Substitutions in a Minibinder Against an HxlR Family Transcriptional Regulator

The target is an HxlR family transcriptional regulator from Actinomycetes.

Target sequence: MLGHDHEDQVCSVARALEAVGQRWSLLIMRDLFVGVRRFDALVESLGVTRSVLTRRLAHLEEHRIIERVVYQHSPLRFEYRPTAKGQGLLPVLAGLMQWGDRHYPHPAGPPRVLLHGDCGGEVDATSVRCVACGERPEFEEVHALPGPALADPSAGHRPDVL

Starting binder sequence: GKEEFYDALYENIMVGQSALDKAAKKADDPEKYYEEFEKEAKKFLKESKEEYPEEFEEDGFDDEDLEELLDEVKEAFKEELNQ

Modelled complex:
């Protein structure tokens, strides 16, 4: 049975989903990146129960993807912020957002547009760059080869595809 | 406003973990864990009302709101115990 516990799989995406694959987790991160960082604002933005939000925040905090920051002491009030680890999700969310805008567009157009701060040009978060030559290849030119986790003779073979 | 304050109190009880942490340290079985949680949550709300009564008053946060909040955190805690 698949879909329940991705930590036992070799698949990198499945392993990442153990941290961010719960319902609402990526939407919480998206809200944090756009400045929606207080508990009450997250409840309102996501339309989730307080109980669900509490569990998702606890999970993300346990994985050190987010942290709590006190901004008021009487009573204690918190903001949630991405950690350095959590900030690494920004390009993932940007790619997902632009893929979603292409295939599942809002009738009024994209809710947000990614711009480069210096020149004001639009950012394409759905392409990749070769670190050796700097080119942006078509995905047919990108090859996935077995890495160390699949080099174990007892693991069997997997297709060499993305 | 009132809902923002409600959410702040909820967060202090359930996420700030003072009631949960204190109950876990005092309880030696699951039934005592629930009883200690309710005791600590009530204590937190009572102390909060005594320490900053103006926030309760400005937002119109009355005893019915306190009872509703207490019931909600108790129910959320029961859900945690059943997992």
């Amino acid at each position: 049975m698949l879909g329940h516990d991705h930590e036992d799989q070799v698949c990198s995406v499945a392993r990442a989903l153990e941290a961010v694959g719960q319902r609402w987790s990526l939407l919480i991160m998206r809200d944090l990146f756009v400045g929606v960082r207080r508990f009450d604002a997250l409840v309102e933005s996501l339309g989730v129960t307080r109980s669900v939000l509490t569990r998702r925040l606890a999970h993300l905090e346990e994985h050190r993807i987010i942290e709590r920051v006190v901004y008021q002491h009487s009573p204690l009030r918190f903001e949630y912020r991405p950690t350095a680890k959590g900030q690494g999700l920004l390009p993932v969310l940007a790619g997902l957002m632009q893929w979603g805008d292409r295939h599942y567009p809002h009738p009024a157009g994209p809710p947000r547009v990614l711009l480069h701060g210096d020149c004001g040009g639009e950012v394409d978060a759905t392409s990749v760059r070769c670190v050796a030559c700097g080119e942006r290849p078509e995905f047919e030119e990108v090859h996935a080869l077995p890495g160390p986790a699949l080099a174990d003779p007892s693991a069997g073979h997997r297709p060499d595809v993305l | 406003g009132k809902e923002e304050f409600y959410d702040a109190l909820y967060e202090n009880i359930m996420v700030g973990q003072s009631a949960l942490d204190k109950a876990a340290k005092k309880a030696d079985d699951p039934e005592k864990y629930y009883e200690e949680f309710e005791k600590e949550a009530k204590k937190f709300l009572k102390e909060s009302k005594e320490e900053y009564p103006e926030e309760f008053e400005e937002d119109g946060f009355d005893d019915e709101d306190l009872e509703e909040l207490l019931d909600e955190v108790k129910e959320a805690f029961k859900e945690e115990l059943n997992q």

All structures and binding outcomes described here are computed, and none has been measured.

Step 1. Four binder substitutions, phenylalanine 5 to leucine, tyrosine 10 to phenylalanine, valine 15 to threonine and glutamate 55 to leucine, are together predicted to strengthen binding. In helix 1, Phe10 keeps the tyrosine's contacts with target Phe39 and Arg50 and adds Ser51, while Thr15 gains a hydrogen bond to target Arg68. Leu5 loses the contact with target Pro75, and Leu55 in helix 3 gives up a salt bridge to target Arg77, only grazing Ser74 and Pro75. No one substitution can be credited, but all four enter the reference, the best design so far.

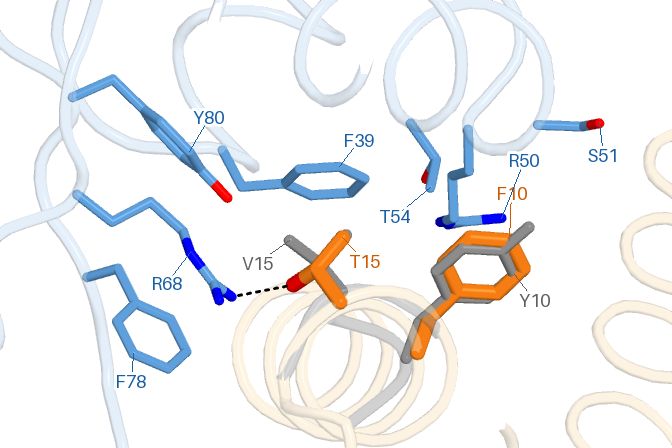
Tyrosine 10 to phenylalanine and valine 15 to threonine near target Phe39, Arg50 and Arg68, with old side chains gray, new ones orange and target residues blue. Dashes in these pictures mark polar contacts in a single prediction; the text counts only contacts that most of the models share.

Step 2. With alanine 8 to methionine and glutamate 80 to methionine, predicted binding is improved. Ala8 lay against target Arg77, and the longer, flexible Met8 also reaches Pro75, plausibly covering more nonpolar surface. Position 80 in helix 4 brushes target Arg55 both before and after, and binder Asn12 loses its packing against target Leu76. Both methionines are carried forward.

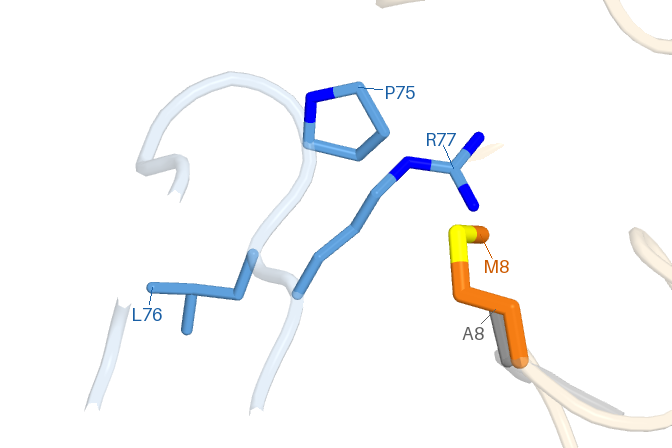
Alanine 8 to methionine, with target Pro75, Leu76 and Arg77.

Step 3. The combination of aspartate 7 to serine, threonine 15 to valine and aspartate 59 to serine outperforms the reference in silico. Ser7 replaces a salt bridge to target Arg50 with a hydrogen bond and stays against target Asp40, so it may relieve repulsion between two carboxylates. The restored Val15 rests against target Arg68 and drops the hydrogen bond that Thr15 makes to target Tyr80 in the preceding model. Position 59 has no lasting target contact in either form. All three are retained.

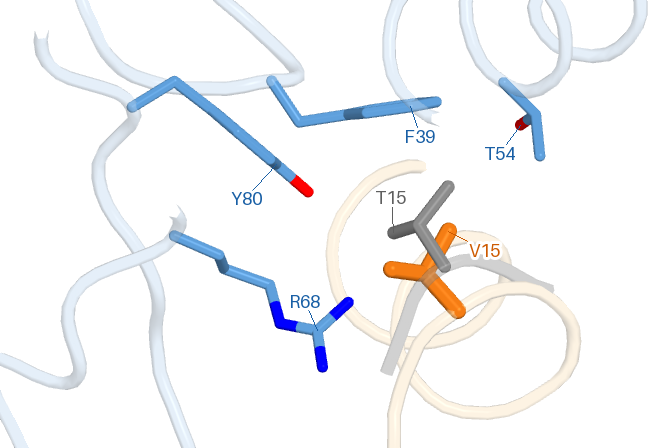
Threonine 15 to valine, with target Phe39, Thr54, Arg68 and Tyr80.

Step 4. Serine 7 to alanine with phenylalanine 10 to lysine is predicted to weaken binding greatly, and no reliable binding geometry emerges. Alanine cannot form the serine's hydrogen bond to target Arg50, and lysine puts a positive charge where an aromatic ring met target Phe39 and the positive Arg50. Either could be responsible, and the reference stands.

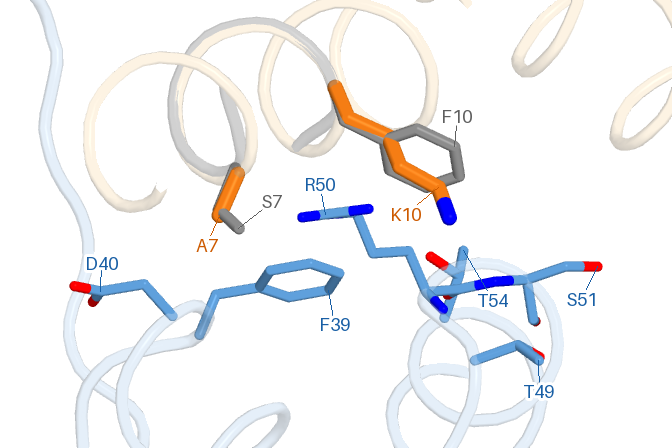
Serine 7 to alanine and phenylalanine 10 to lysine, laid onto the reference pose near target Phe39, Asp40 and Arg50.

Step 5. Serine 7 to glycine and glutamate 72 to histidine are jointly computed to be strongly unfavorable, leaving the binder's placement uncertain. The pair removes two polar partners of target Arg50: the Ser7 hydroxyl and the Glu72 carboxylate, which forms a salt bridge from helix 4. Glycine may also loosen helix 1. Neither is kept.

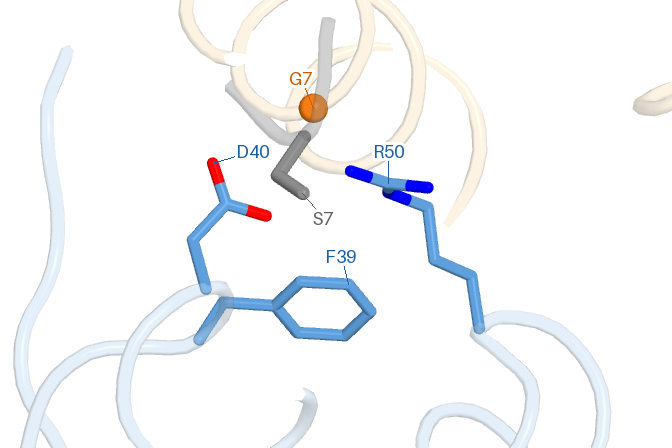
Serine 7 to glycine, with target Phe39, Asp40 and Arg50.

Step 6. A variant carrying glutamate 11 to isoleucine, methionine 14 to threonine, tyrosine 52 to leucine and glutamate 72 to tyrosine is predicted to bind far worse, and cannot be positioned with confidence. In the reference, Glu11 lies among target Phe39, Phe78 and Tyr80 and hydrogen bonds to Tyr80. Met14 skims target Thr54, the loop residue Tyr52 covers target Ser74 and Pro75, and Glu72 pairs with target Arg50. With so many contacts altered, the cause cannot be assigned, and the variant is discarded.

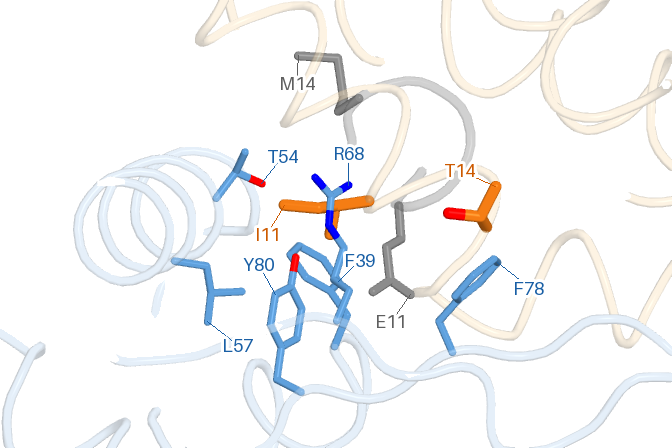
Glutamate 11 to isoleucine and methionine 14 to threonine, with target Phe39, Thr54, Phe78 and Tyr80.

Step 7. After tyrosine 6 to tryptophan, serine 7 to histidine and glutamate 79 to threonine, predicted binding is sharply reduced, with no dependable model of the complex. The larger rings at positions 6 and 7 may crowd target Arg50, which both original residues touch. Threonine also lacks the charge and reach with which Glu79 forms a salt bridge to target Arg55 and a hydrogen bond to Ser51. The reference is unchanged.

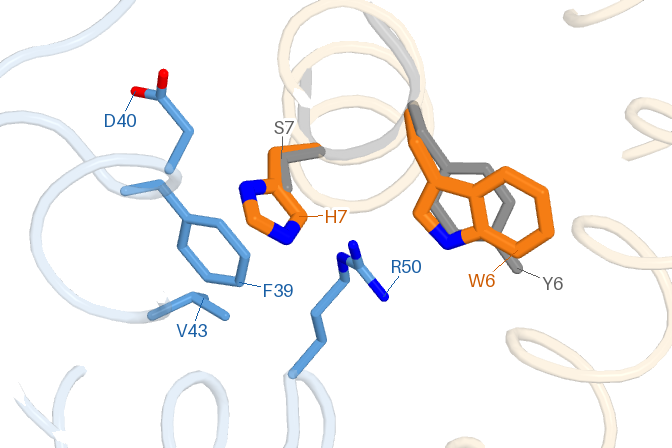
Tyrosine 6 to tryptophan and serine 7 to histidine, laid onto the reference pose near target Asp40 and Arg50.

Step 8. Pairing glutamate 11 to isoleucine with valine 15 to aspartate yields a design that underperforms badly in silico. Ile11 still meets target Phe39 and Phe78 but loses both packing and the hydrogen bond with Tyr80. Asp15 gains a salt bridge to target Arg68, while the backbone hydrogen bond from position 15 to that arginine disappears. The new charge pair does not rescue the variant, which is set aside.

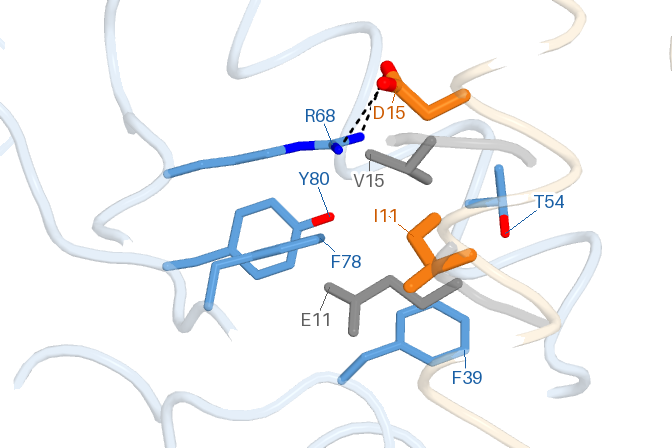
Glutamate 11 to isoleucine and valine 15 to aspartate, with target Phe39, Arg68, Phe78 and Tyr80.

Step 9. On its own, glutamate 11 to valine is predicted to weaken binding severely. Val11 touches only target Phe39, losing Phe78 and Tyr80, and the binder shifts. Binder Ser7 and Met8 find new contacts, while binder Glu3 loses its salt bridge to target Arg50. The site seems to need more than nonpolar bulk: glutamate can lay its methylene groups against the rings and still reach the tyrosine hydroxyl. Glu11 stays.

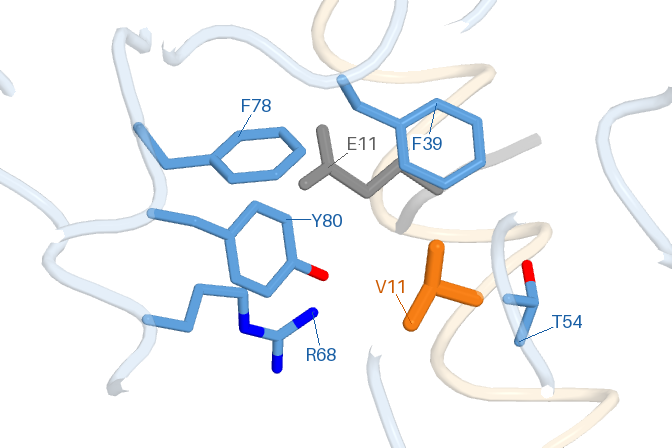
Glutamate 11 to valine, with target Phe39, Phe78 and Tyr80.

Step 10. Glutamate 3 to tyrosine, methionine 8 to glutamine and glutamate 11 to aspartate are together computed to be highly unfavorable, and the binder finds no convincing placement. Asp11 preserves the charge but is one methylene shorter, perhaps too short to reach target Tyr80. However, Tyr3 also removes a salt bridge partner of target Arg50, and Gln8 makes the side chain facing target Pro75 and Arg77 more polar, so length is not tested alone. None is adopted.

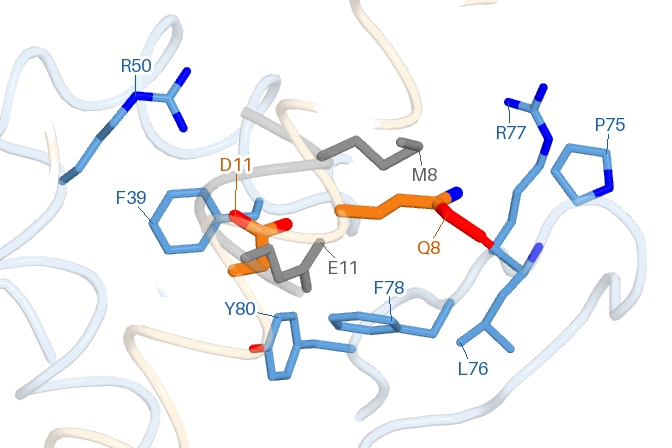
Methionine 8 to glutamine and glutamate 11 to aspartate, with target Pro75, Arg77, Phe78 and Tyr80.

Step 11. With glutamate 4 to isoleucine, phenylalanine 10 to tyrosine, tyrosine 52 to arginine and glutamate 79 to glutamine, the design is predicted to bind much worse. Tyr10 and Arg52 gain hydrogen bonds to the target backbone at Ser51 and Ser74, respectively. Ile4 removes a like charge near target Asp40 but forfeits a salt bridge to Arg77. Gln79 has only faint contact with target Ser51 and Arg55, and binder Ala76 also leaves Ser51. The new hydrogen bonds apparently cannot offset these losses, and the reference holds.

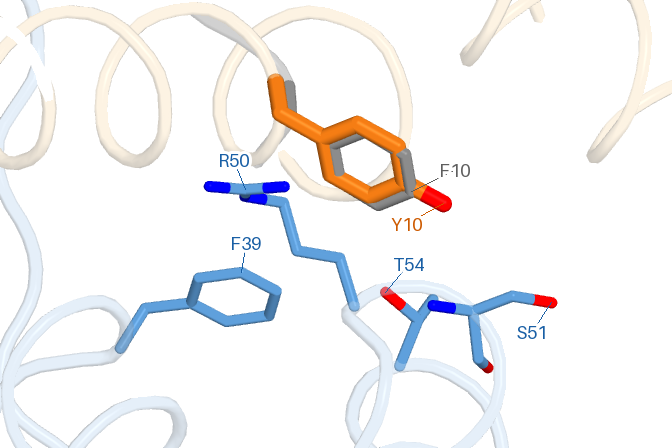
Phenylalanine 10 to tyrosine, with target Phe39, Arg50, Ser51 and Thr54.

Step 12. The single substitution leucine 55 to phenylalanine underperforms the reference in silico. Both side chains sit against target Pro75, so the ring gains no new partner, while binder Glu11 loses its packing against target Tyr80. The extra bulk may disturb how the binder is seated. Leu55 is retained.

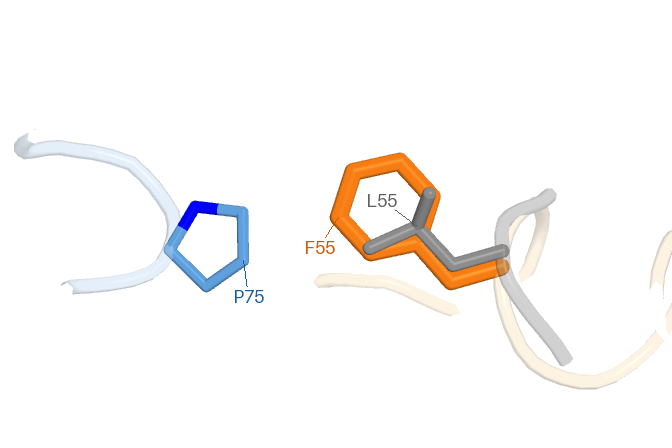
Leucine 55 to phenylalanine, with target Pro75.

Step 13. Alanine 27 to serine is computed to be favorable. This binder loop position makes no persistent contact with the target as either residue, so the contacts do not explain the gain. Ser27 joins the reference.

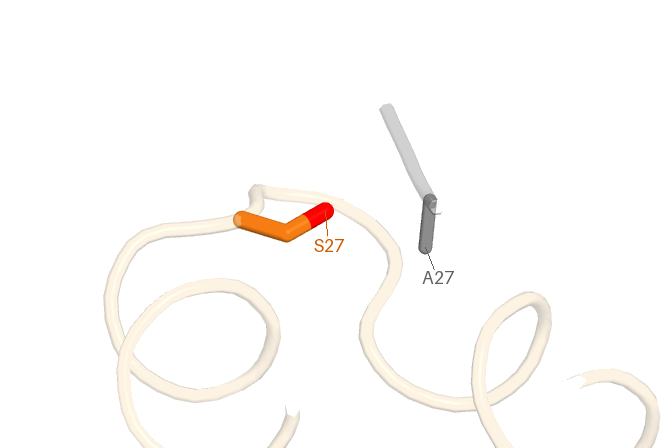
Alanine 27 to serine, with the old binder laid onto the new pose and no target residue near enough to draw.

Step 14. Predicted binding is greatly reduced by the combination of glutamate 4 to leucine, phenylalanine 10 to isoleucine, glutamate 72 to aspartate and methionine 80 to glutamine, and no trustworthy pose results. Leu4 removes the like charge near target Asp40, but Ile10 takes away the ring against target Phe39 and Arg50, and the shorter Asp72 may not reach Arg50. Gln80 replaces a methionine that by now lies against target Arg55. These effects cannot be separated, and all four are dropped.

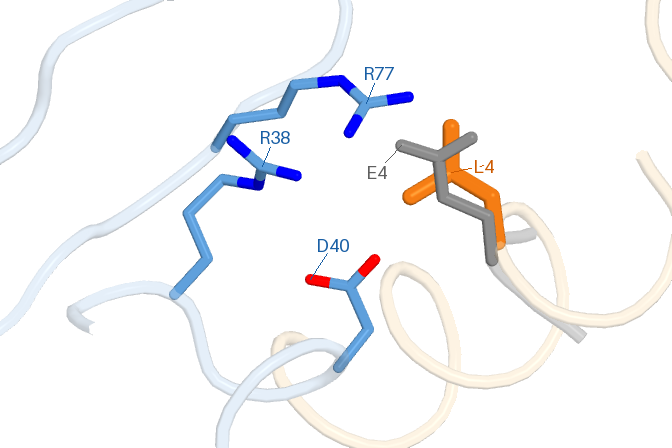
Glutamate 4 to leucine, laid onto the reference pose near target Arg38, Asp40 and Arg77.

Step 15. Leucine 5 to tyrosine with glutamine 17 to asparagine is predicted to weaken binding. Neither helix 1 position touches the target consistently, before or after. Binder Met14, Val15 and Met80 nevertheless lose contact with target Thr54, Phe78 and Arg55, respectively, which suggests an indirect effect on how the helices sit. The reference remains.

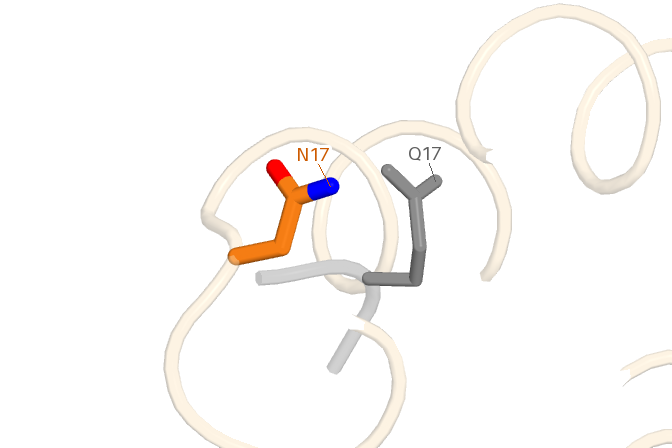
Glutamine 17 to asparagine, with the old binder laid onto the new pose and no target residue near enough to draw.

The best design overall is that of step 13, which has a confidently modelled interface and is predicted to bind far better than the start. It differs from the start by Leu5, Ser7, Met8, Phe10, Ser27, Leu55, Ser59 and Met80.

Final binder sequence: GKEELYSMLFENIMVGQSALDKAAKKSDDPEKYYEEFEKEAKKFLKESKEEYPELFEESGFDDEDLEELLDEVKEAFKEMLNQ

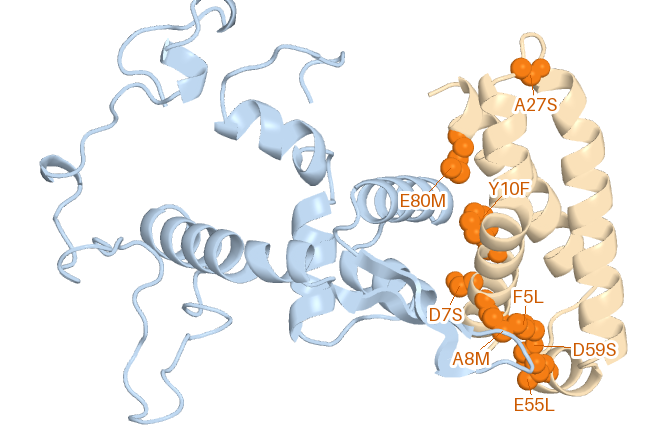
The final complex, with the target pale blue, the binder pale orange and side chains that differ from the start as orange spheres.

The predictions favor an interface carried by helix 1 and supported by helix 4. The clearest preference is for binder Glu11, long enough to lie against target Phe39 and Phe78 and polar enough to hydrogen bond to Tyr80. Every variant replacing it fares far worse. Around target Arg50, the favored arrangement has aromatic rings at binder positions 6 and 10, a small hydroxyl side chain at 7, and glutamates at 3 and 72. Binder Glu79 supplies an acidic partner for target Arg55 and a hydrogen bond to Ser51. These latter preferences rest on combined substitutions and are less certain.

Elsewhere the models favor largely nonpolar contacts: binder Met8, Tyr52 and Leu55 around target Pro75, Met14 against target Thr54, Val15 against target Arg68 and Phe78, and Met80 against target Arg55. They argue against short or purely nonpolar residues at binder position 11 and a bulky ring at 55 and, more tentatively, against losing the ring at 10 or the polar partners of the target's Arg50 and Arg55.